The target is a TPR repeat-containing protein from Chloroflexota.

Target sequence: MSERAAAHIDRGWELHAQRQYEQAIEEFRKAIEVDGNAIDAYYGLGLAAKAAGRKETAIAAFEKVLTLLPTVEDRGKAQILSRLTQAHLQWLRGSNGEA

Starting nanobody, numbered sequentially along the chain: DVQLVESGGGLVQPGGSLRLSCVASGFTFGDEHMGWVRQAPGKGLEWVSYILISGRTYYADSVEGRFAISRDNAKNTLYLQMNRLKPEDTAVYYCAKEYLLIYGSFRLLKKIAGQGTQVTVSS

Structure prediction before any mutation:
Amino acid sequence: MSERAAAHIDRGWELHAQRQYEQAIEEFRKAIEVDGNAIDAYYGLGLAAKAAGRKETAIAAFEKVLTLLPTVEDRGKAQILSRLTQAHLQWLRGSNGEA
Amino acid sequence: DVQLVESGGGLVQPGGSLRLSCVASGFTFGDEHMGWVRQAPGKGLEWVSYILISGRTYYADSVEGRFAISRDNAKNTLYLQMNRLKPEDTAVYYCAKEYLLIYGSFRLLKKIAGQGTQVTVSS
Repeated sequence: MSERAAAHIDRGWELHAQRQYEQAIEEFRKAIEVDGNAIDAYYGLGLAAKAAGRKETAIAAFEKVLTLLPTVEDRGKAQILSRLTQAHLQWLRGSNGEA
Repeated sequence: DVQLVESGGGLVQPGGSLRLSCVASGFTFGDEHMGWVRQAPGKGLEWVSYILISGRTYYADSVEGRFAISRDNAKNTLYLQMNRLKPEDTAVYYCAKEYLLIYGSFRLLKKIAGQGTQVTVSS
């Protein structure tokens, strides 16, 4: 992952911590523009979008995280990321009135 | 702004117990996974435990069976019950939102984590 993508990810997390969710979304999207496989940027996008009430954006971002899990060499990180992401998706989808 | 305030650390003998608390503000506590990370002297961050928004809990192998994480969403408080403490549990313990559990940046830790609470296990 390039230094430019990592810088955008860091700024995204800082903005999220300040509850500036729309600005965090923009920084995570910039990270993705630099590195389309930056799994941490998709996870951050999902969290920021969820907090901003952008349900469809959050779901798409978290689904992308699941797609990218095989690329994560650290198996412990991959397992944690999978569990956290699936729980977010379950929460987000649970409000849609499924069968 | 997000604030996390840890407490409950101290000096304890091997085999002892401590209960850590973390009071959170500045976000919807019940909507986020939460966890504990620790930093032993001269070492990097190590995740300890996390609790999902569903309430399911997970533990690092080194603490499983000895530590119990819990949360009280009405009080915006996260807990860590630590039993059968060992010298290798000596560390500063930080309450963490989920992104710190997986990202692990020292720069972010300094900016957004609390000050942590020192746990020292020594004879």

Every structure here, and the effect of every mutation, is a computed prediction rather than a measurement.

## Step 1: E98M

Would E98M in the starting nanobody tighten or loosen its grip on the target?

Loosen it, by prediction. The binder's E98 lies against target L47 and H88 and hydrogen-bonds to H88. Methionine is a poor hydrogen-bond partner, which may explain the loss, but the variant has no reliable modelled complex to inspect. The starting design remains the current lead.

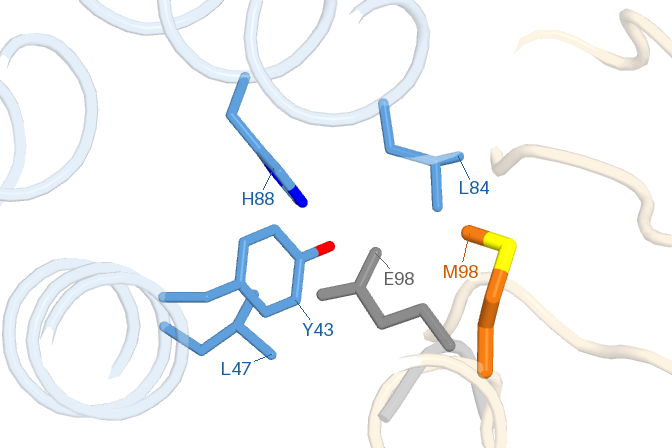
E98M near target Y43, L47, L84 and H88, with the old side chain gray, the new one orange and target residues blue. Here and below, any dashes link polar atoms that lie close in one sampled model; the description keeps to bonds found in a majority of the models.

## Step 2: I112Y

Does I112Y improve, impair or maintain binding?

It likely maintains it. The binder's I112 rests on target A17. Tyrosine keeps that contact and also reaches target E14, donating a hydrogen bond. As the binder shifts, its Y99 meets target A17 and its H33 stops packing against target L84, so gains and losses may cancel. The current lead keeps I112.

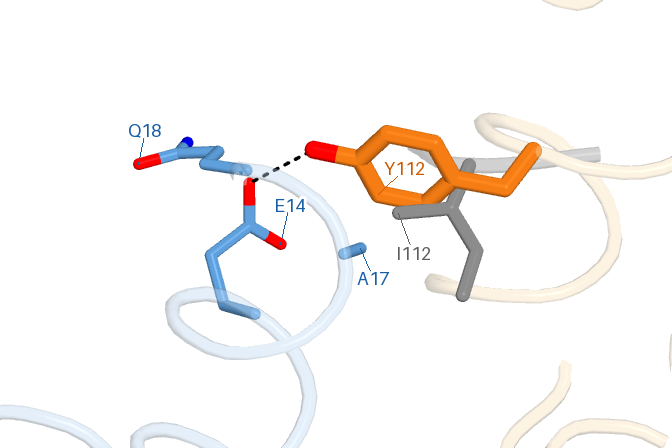
I112Y beside target E14, A17 and Q18.

## Step 3: E98F and Y99I

Do E98F and Y99I together raise binding?

They don't; predicted binding falls. The pair removes the carboxylate that bonds to target H88 and the aromatic ring that lies on target W13. Either could matter, but the variant cannot be placed on the target with confidence, so its contacts are unknown. Both are dropped.

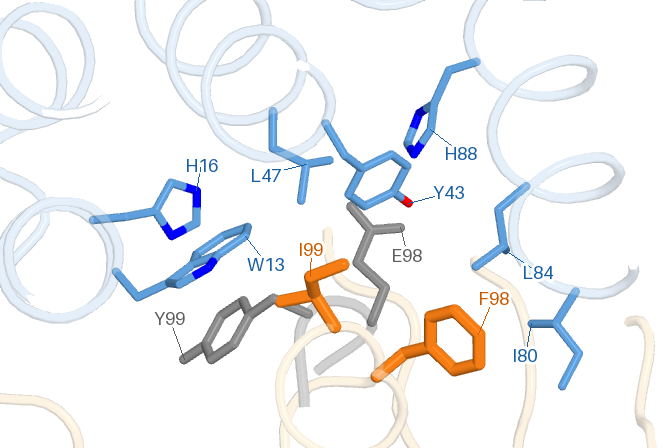
E98F and Y99I among target W13, Y43, L47 and H88.

## Step 4: Y103M and R107N

Is the Y103M and R107N variant affinity-enhancing, affinity-reducing or neutral?

Neutral, as modelled. Binder Y103 touches target I9, D10 and W13 and hydrogen-bonds to D10, whereas methionine keeps only W13. Asparagine gives up the salt bridges from binder R107 to target D10 and E14, while binder Y99 gains contact with target L47. The lost polar bonds may be worth little, perhaps because water competes for them. Neither mutation is kept.

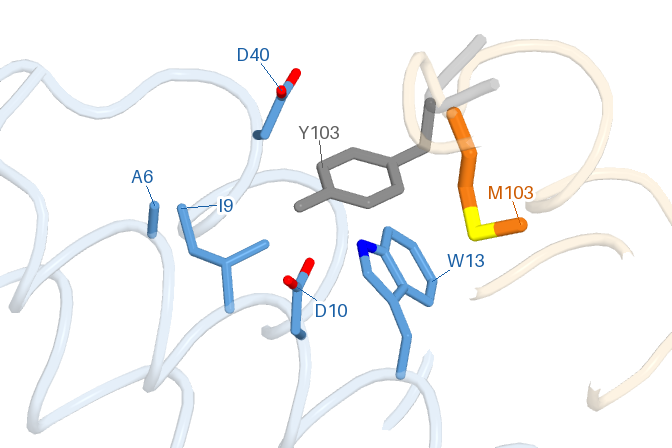
Y103M with target I9, D10, W13 and D40.

## Step 5: I102E

Should I expect I102E to boost binding?

No, expect a decline. Binder I102 nestles against target Y43, I80 and L81. No dependable complex emerges for glutamate, but burying a charge in this hydrophobic patch would probably be costly. I102 stays.

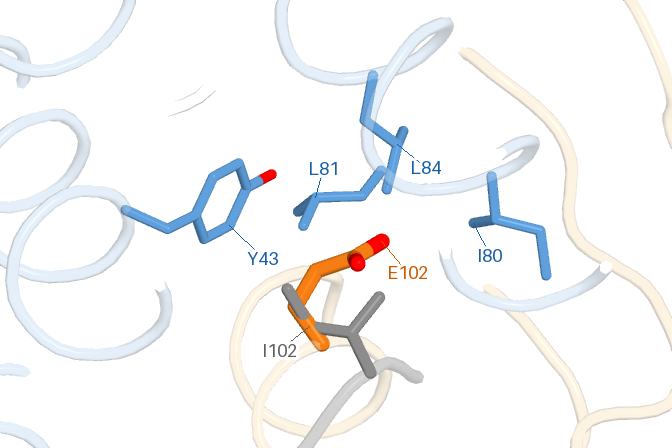
I102E amid target Y43, I80, L81 and L84.

## Step 6: S54D

Would S54D tighten or loosen the hold on the target?

Tighten it greatly, the prediction says. Binder S54 has no consistent target contact, and aspartate only grazes target A87 and Q90. Elsewhere, binder H33 gains a hydrogen bond to target H88, and binder I53 settles against target A87. The benefit may therefore be indirect, through better seating on this helix. The S54D variant becomes the current lead.

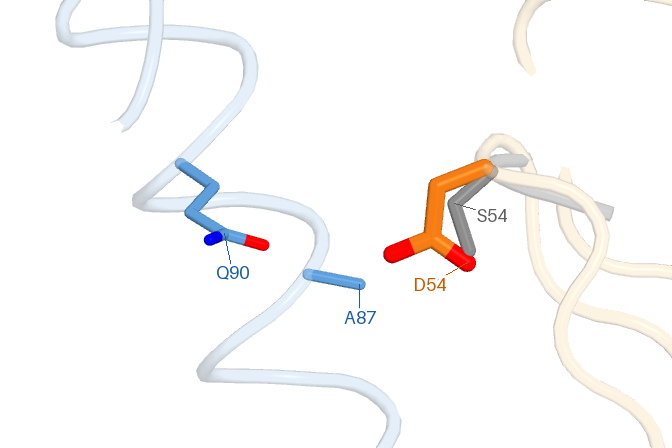
S54D next to target A87 and Q90.

## Step 7: L52G

What is your estimate for L52G: is binding improved, impaired or maintained?

Likely impaired, and severely. Binder L52 only brushes target R83, L84 and A87, and glycine makes no lasting contact. Yet hydrogen bonds also vanish, from binder D31 to target K50 and from binder H33 to target L84 and H88. Leucine may brace its neighbors in a way that small, flexible glycine cannot. L52 is retained.

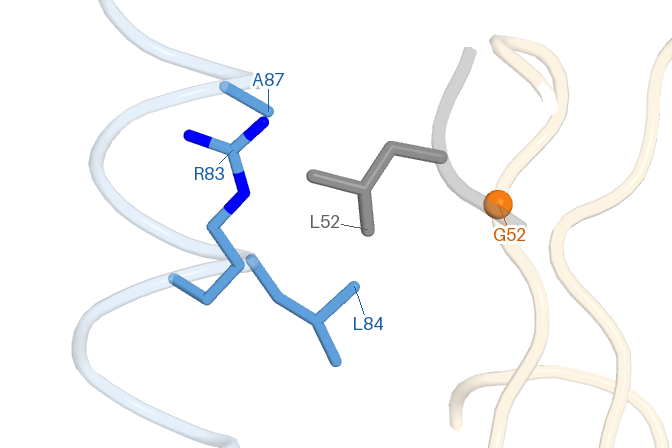
L52G facing target R83, L84 and A87.

## Step 8: Y58F

Does Y58F raise binding?

It doesn't; computed binding is flat. Both rings lie against target R83, suggesting that the tyrosine hydroxyl adds little. The current lead is unchanged.

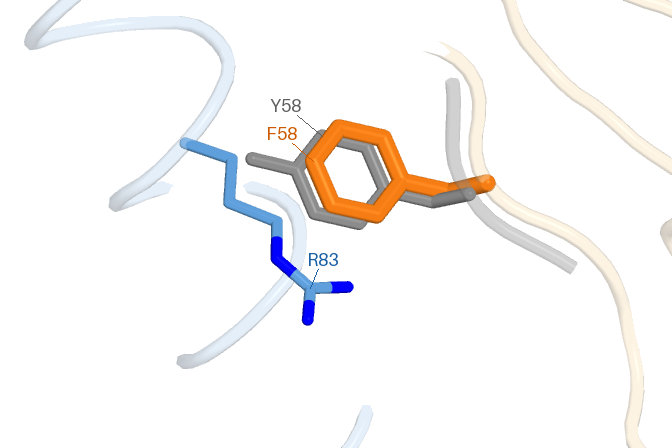
Y58F alongside target R83.

## Step 9: L52I

Would you classify L52I as affinity-enhancing, affinity-reducing or neutral?

Affinity-reducing, in the prediction. Isoleucine still skims target L84 and A87 but no longer R83, while binder E98 gains contact with target Y43. These small changes do not clearly explain the decline, though branching closer to the backbone may fit less well here. Leucine stays.

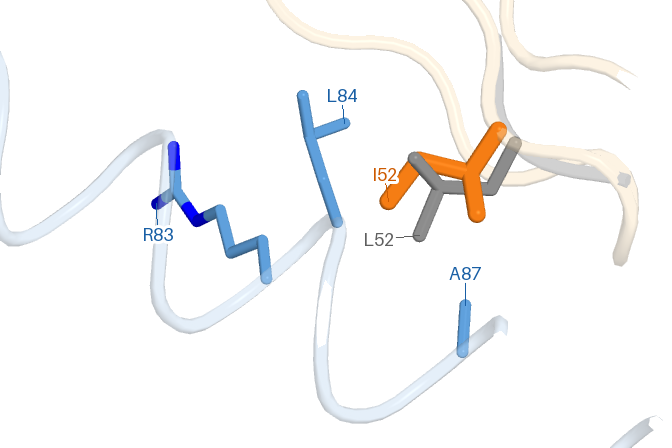
L52I near target R83, L84 and A87.

## Step 10: H33F

Should I expect a boost from H33F?

No, expect weaker binding. Binder H33 presses against target L84 and H88, hydrogen-bonding to H88 and to the L84 backbone. Phenylalanine keeps the packing and adds target A87, but can form neither bond. Binder D31 also loses target K50, and binder I53 loses target A87 and W91. The site appears to need histidine's polar ring, and H33 is kept.

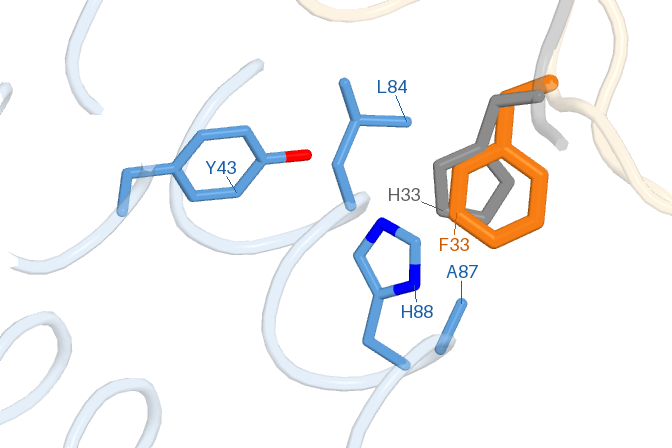
H33F among target Y43, L84, A87 and H88.

## Step 11: Y50W and Y58S

Would Y50W with Y58S tighten or loosen the grip?

Loosen it sharply, as computed. Tryptophan covers target I80, R83 and L84 as binder Y50 does, but lacks its hydrogen bond to R83. Binder S58 bonds to that arginine instead, giving up the ring that lay against it, and binder L52 closes in on target L84. Extra bulk at 50 or the missing ring at 58 could be responsible. Both mutations are discarded.

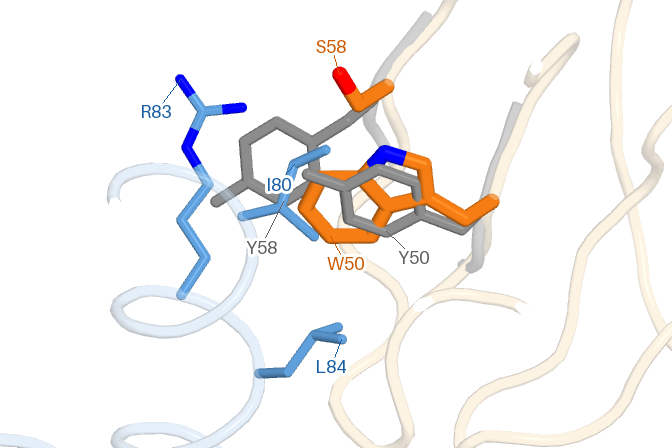
Y50W and Y58S with target I80, R83 and L84.

## Step 12: Y99W and K111R

Do Y99W and K111R together improve, impair or maintain binding?

They likely improve it. The partners stay the same: binder residue 99 lies on target W13, and binder residue 111 touches target E14 and forms a salt bridge with it. Tryptophan's broader ring may cover W13 better, though this step alone cannot divide the credit. Both mutations enter the current lead.

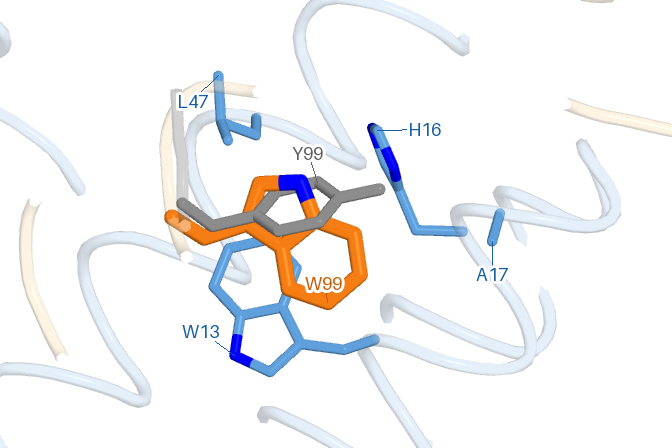
Y99W beside target W13, H16, A17 and L47.

## Step 13: Y103S and R111D

Does combining Y103S with R111D raise binding?

It doesn't; modelled binding drops steeply. In the current lead, Y103 rests on target W13 and D40, and R111 pairs with target E14. Neither replacement holds a contact, and binder V2 loses its packing against target A17. Lost aromatic surface and repulsion between aspartate and target E14 are both plausible causes. Neither mutation goes forward.

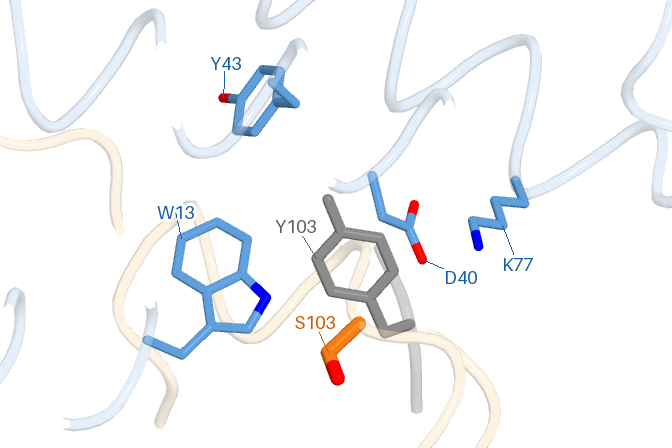
Y103S near target W13, D40, Y43 and K77.

## Step 14: L108F and R111L

Is the variant carrying L108F and R111L affinity-enhancing, affinity-reducing or neutral?

Strongly affinity-reducing, by prediction. Binder F108 touches target D10 and W13 just as leucine does. Binder L111 still meets target E14 but without a salt bridge, and binder I53 parts from target A87. A bulky ring at 108 or a greasy side chain beside the acid may fit poorly, but the contacts do not settle which. The pair is rejected.

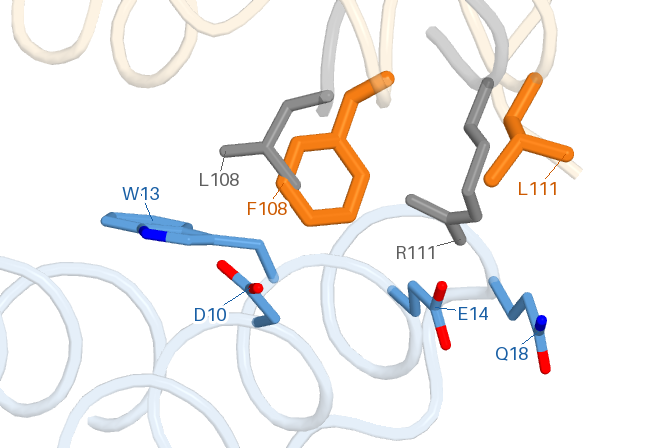
L108F and R111L with target D10, W13, E14 and Q18.

## Step 15: W99Y

Should I expect W99Y to strengthen binding?

No, a decline is likely. Tyrosine still lies on target W13, although binder I53 loses target A87. Because binder R111 remains, this reversal isolates position 99 and suggests that the larger ring contributes to the gain in step 12. W99 stays.

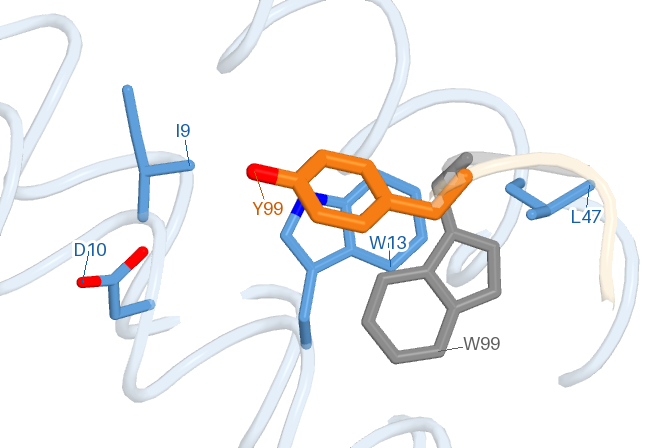
W99Y next to target I9, D10, W13 and L47.

## Step 16: R111T

Would R111T tighten or loosen the grip on the target?

Neither, likely. Threonine gives up both the packing and the salt bridge with target E14, and binder Y103 slips off target W13. The bridge thus seems dispensable, so its loss alone probably does not explain steps 13 and 14. The current lead keeps R111.

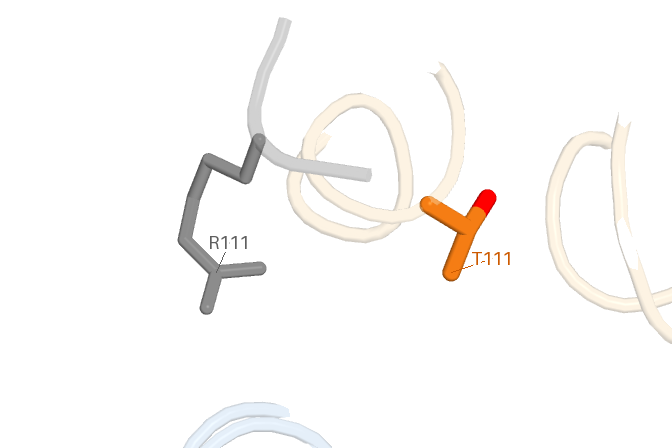
R111T, with the old binder laid onto the new pose and no target residue close enough to draw.

## Step 17: F106E

Would you estimate that F106E improves, impairs or maintains binding?

It likely improves it. Neither side chain at binder position 106 touches the target consistently, so the contacts leave the gain unexplained. F106E joins the current lead.

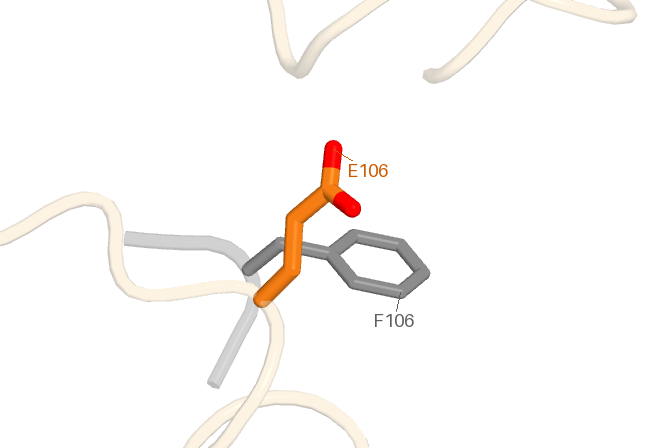
F106E, with no target residue near enough to show.

## Step 18: H33V and W99V

Do H33V and W99V together raise binding?

They don't; they lower predicted binding greatly. Binder V33 still touches target L84 but loses target H88 and both of histidine's hydrogen bonds. Binder V99 meets target W13 with a much smaller side chain. Binder I102 gains target L84, but binder D1 and V2 let go of target Q18 and A17. Either mutation could contribute, and neither is adopted.

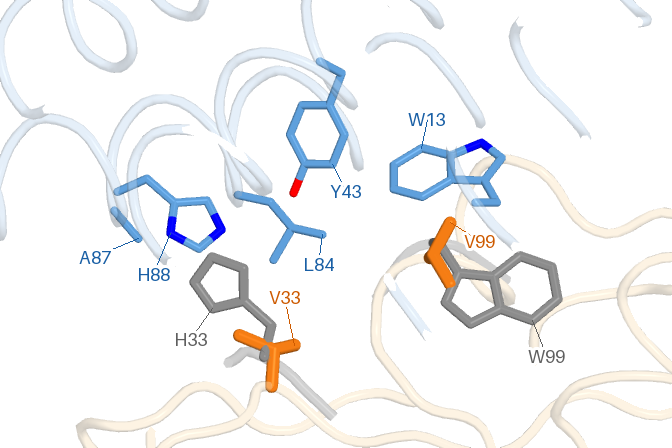
H33V and W99V among target W13, Y43, L84, A87 and H88.

## What this target wants

The best design carries S54D, Y99W, F106E and K111R, and is predicted to bind far better than the start, with a confidently modelled interface.

Final sequence: DVQLVESGGGLVQPGGSLRLSCVASGFTFGDEHMGWVRQAPGKGLEWVSYILIDGRTYYADSVEGRFAISRDNAKNTLYLQMNRLKPEDTAVYYCAKEWLLIYGSERLLKRIAGQGTQVTVSS

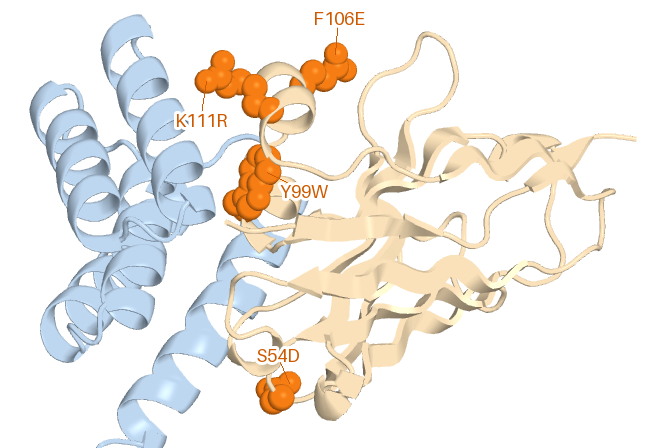
The whole final complex, with the target pale blue, the binder pale orange and side chains that differ from the start as orange spheres.

Around target L84 and H88, the predictions favor hydrogen-bonding side chains, namely binder H33 and E98. They favor hydrophobic I102 against target Y43 and L81, and tryptophan over tyrosine at binder position 99 against target W13. Near target R83, they support keeping binder Y50 together with an aromatic ring at 58. Binder residues with little or no direct contact matter too, with leucine preferred at 52, aspartate at 54 and glutamate at 106.

The binder's salt bridges to target D10 and E14 appear more negotiable, although aspartate or leucine at 111 fares badly in the pairs tried. Above all, the predictions argue against nonpolar replacements at binder positions 33 and 98, a negative charge at 102, a smaller side chain at 99, and glycine or isoleucine at 52.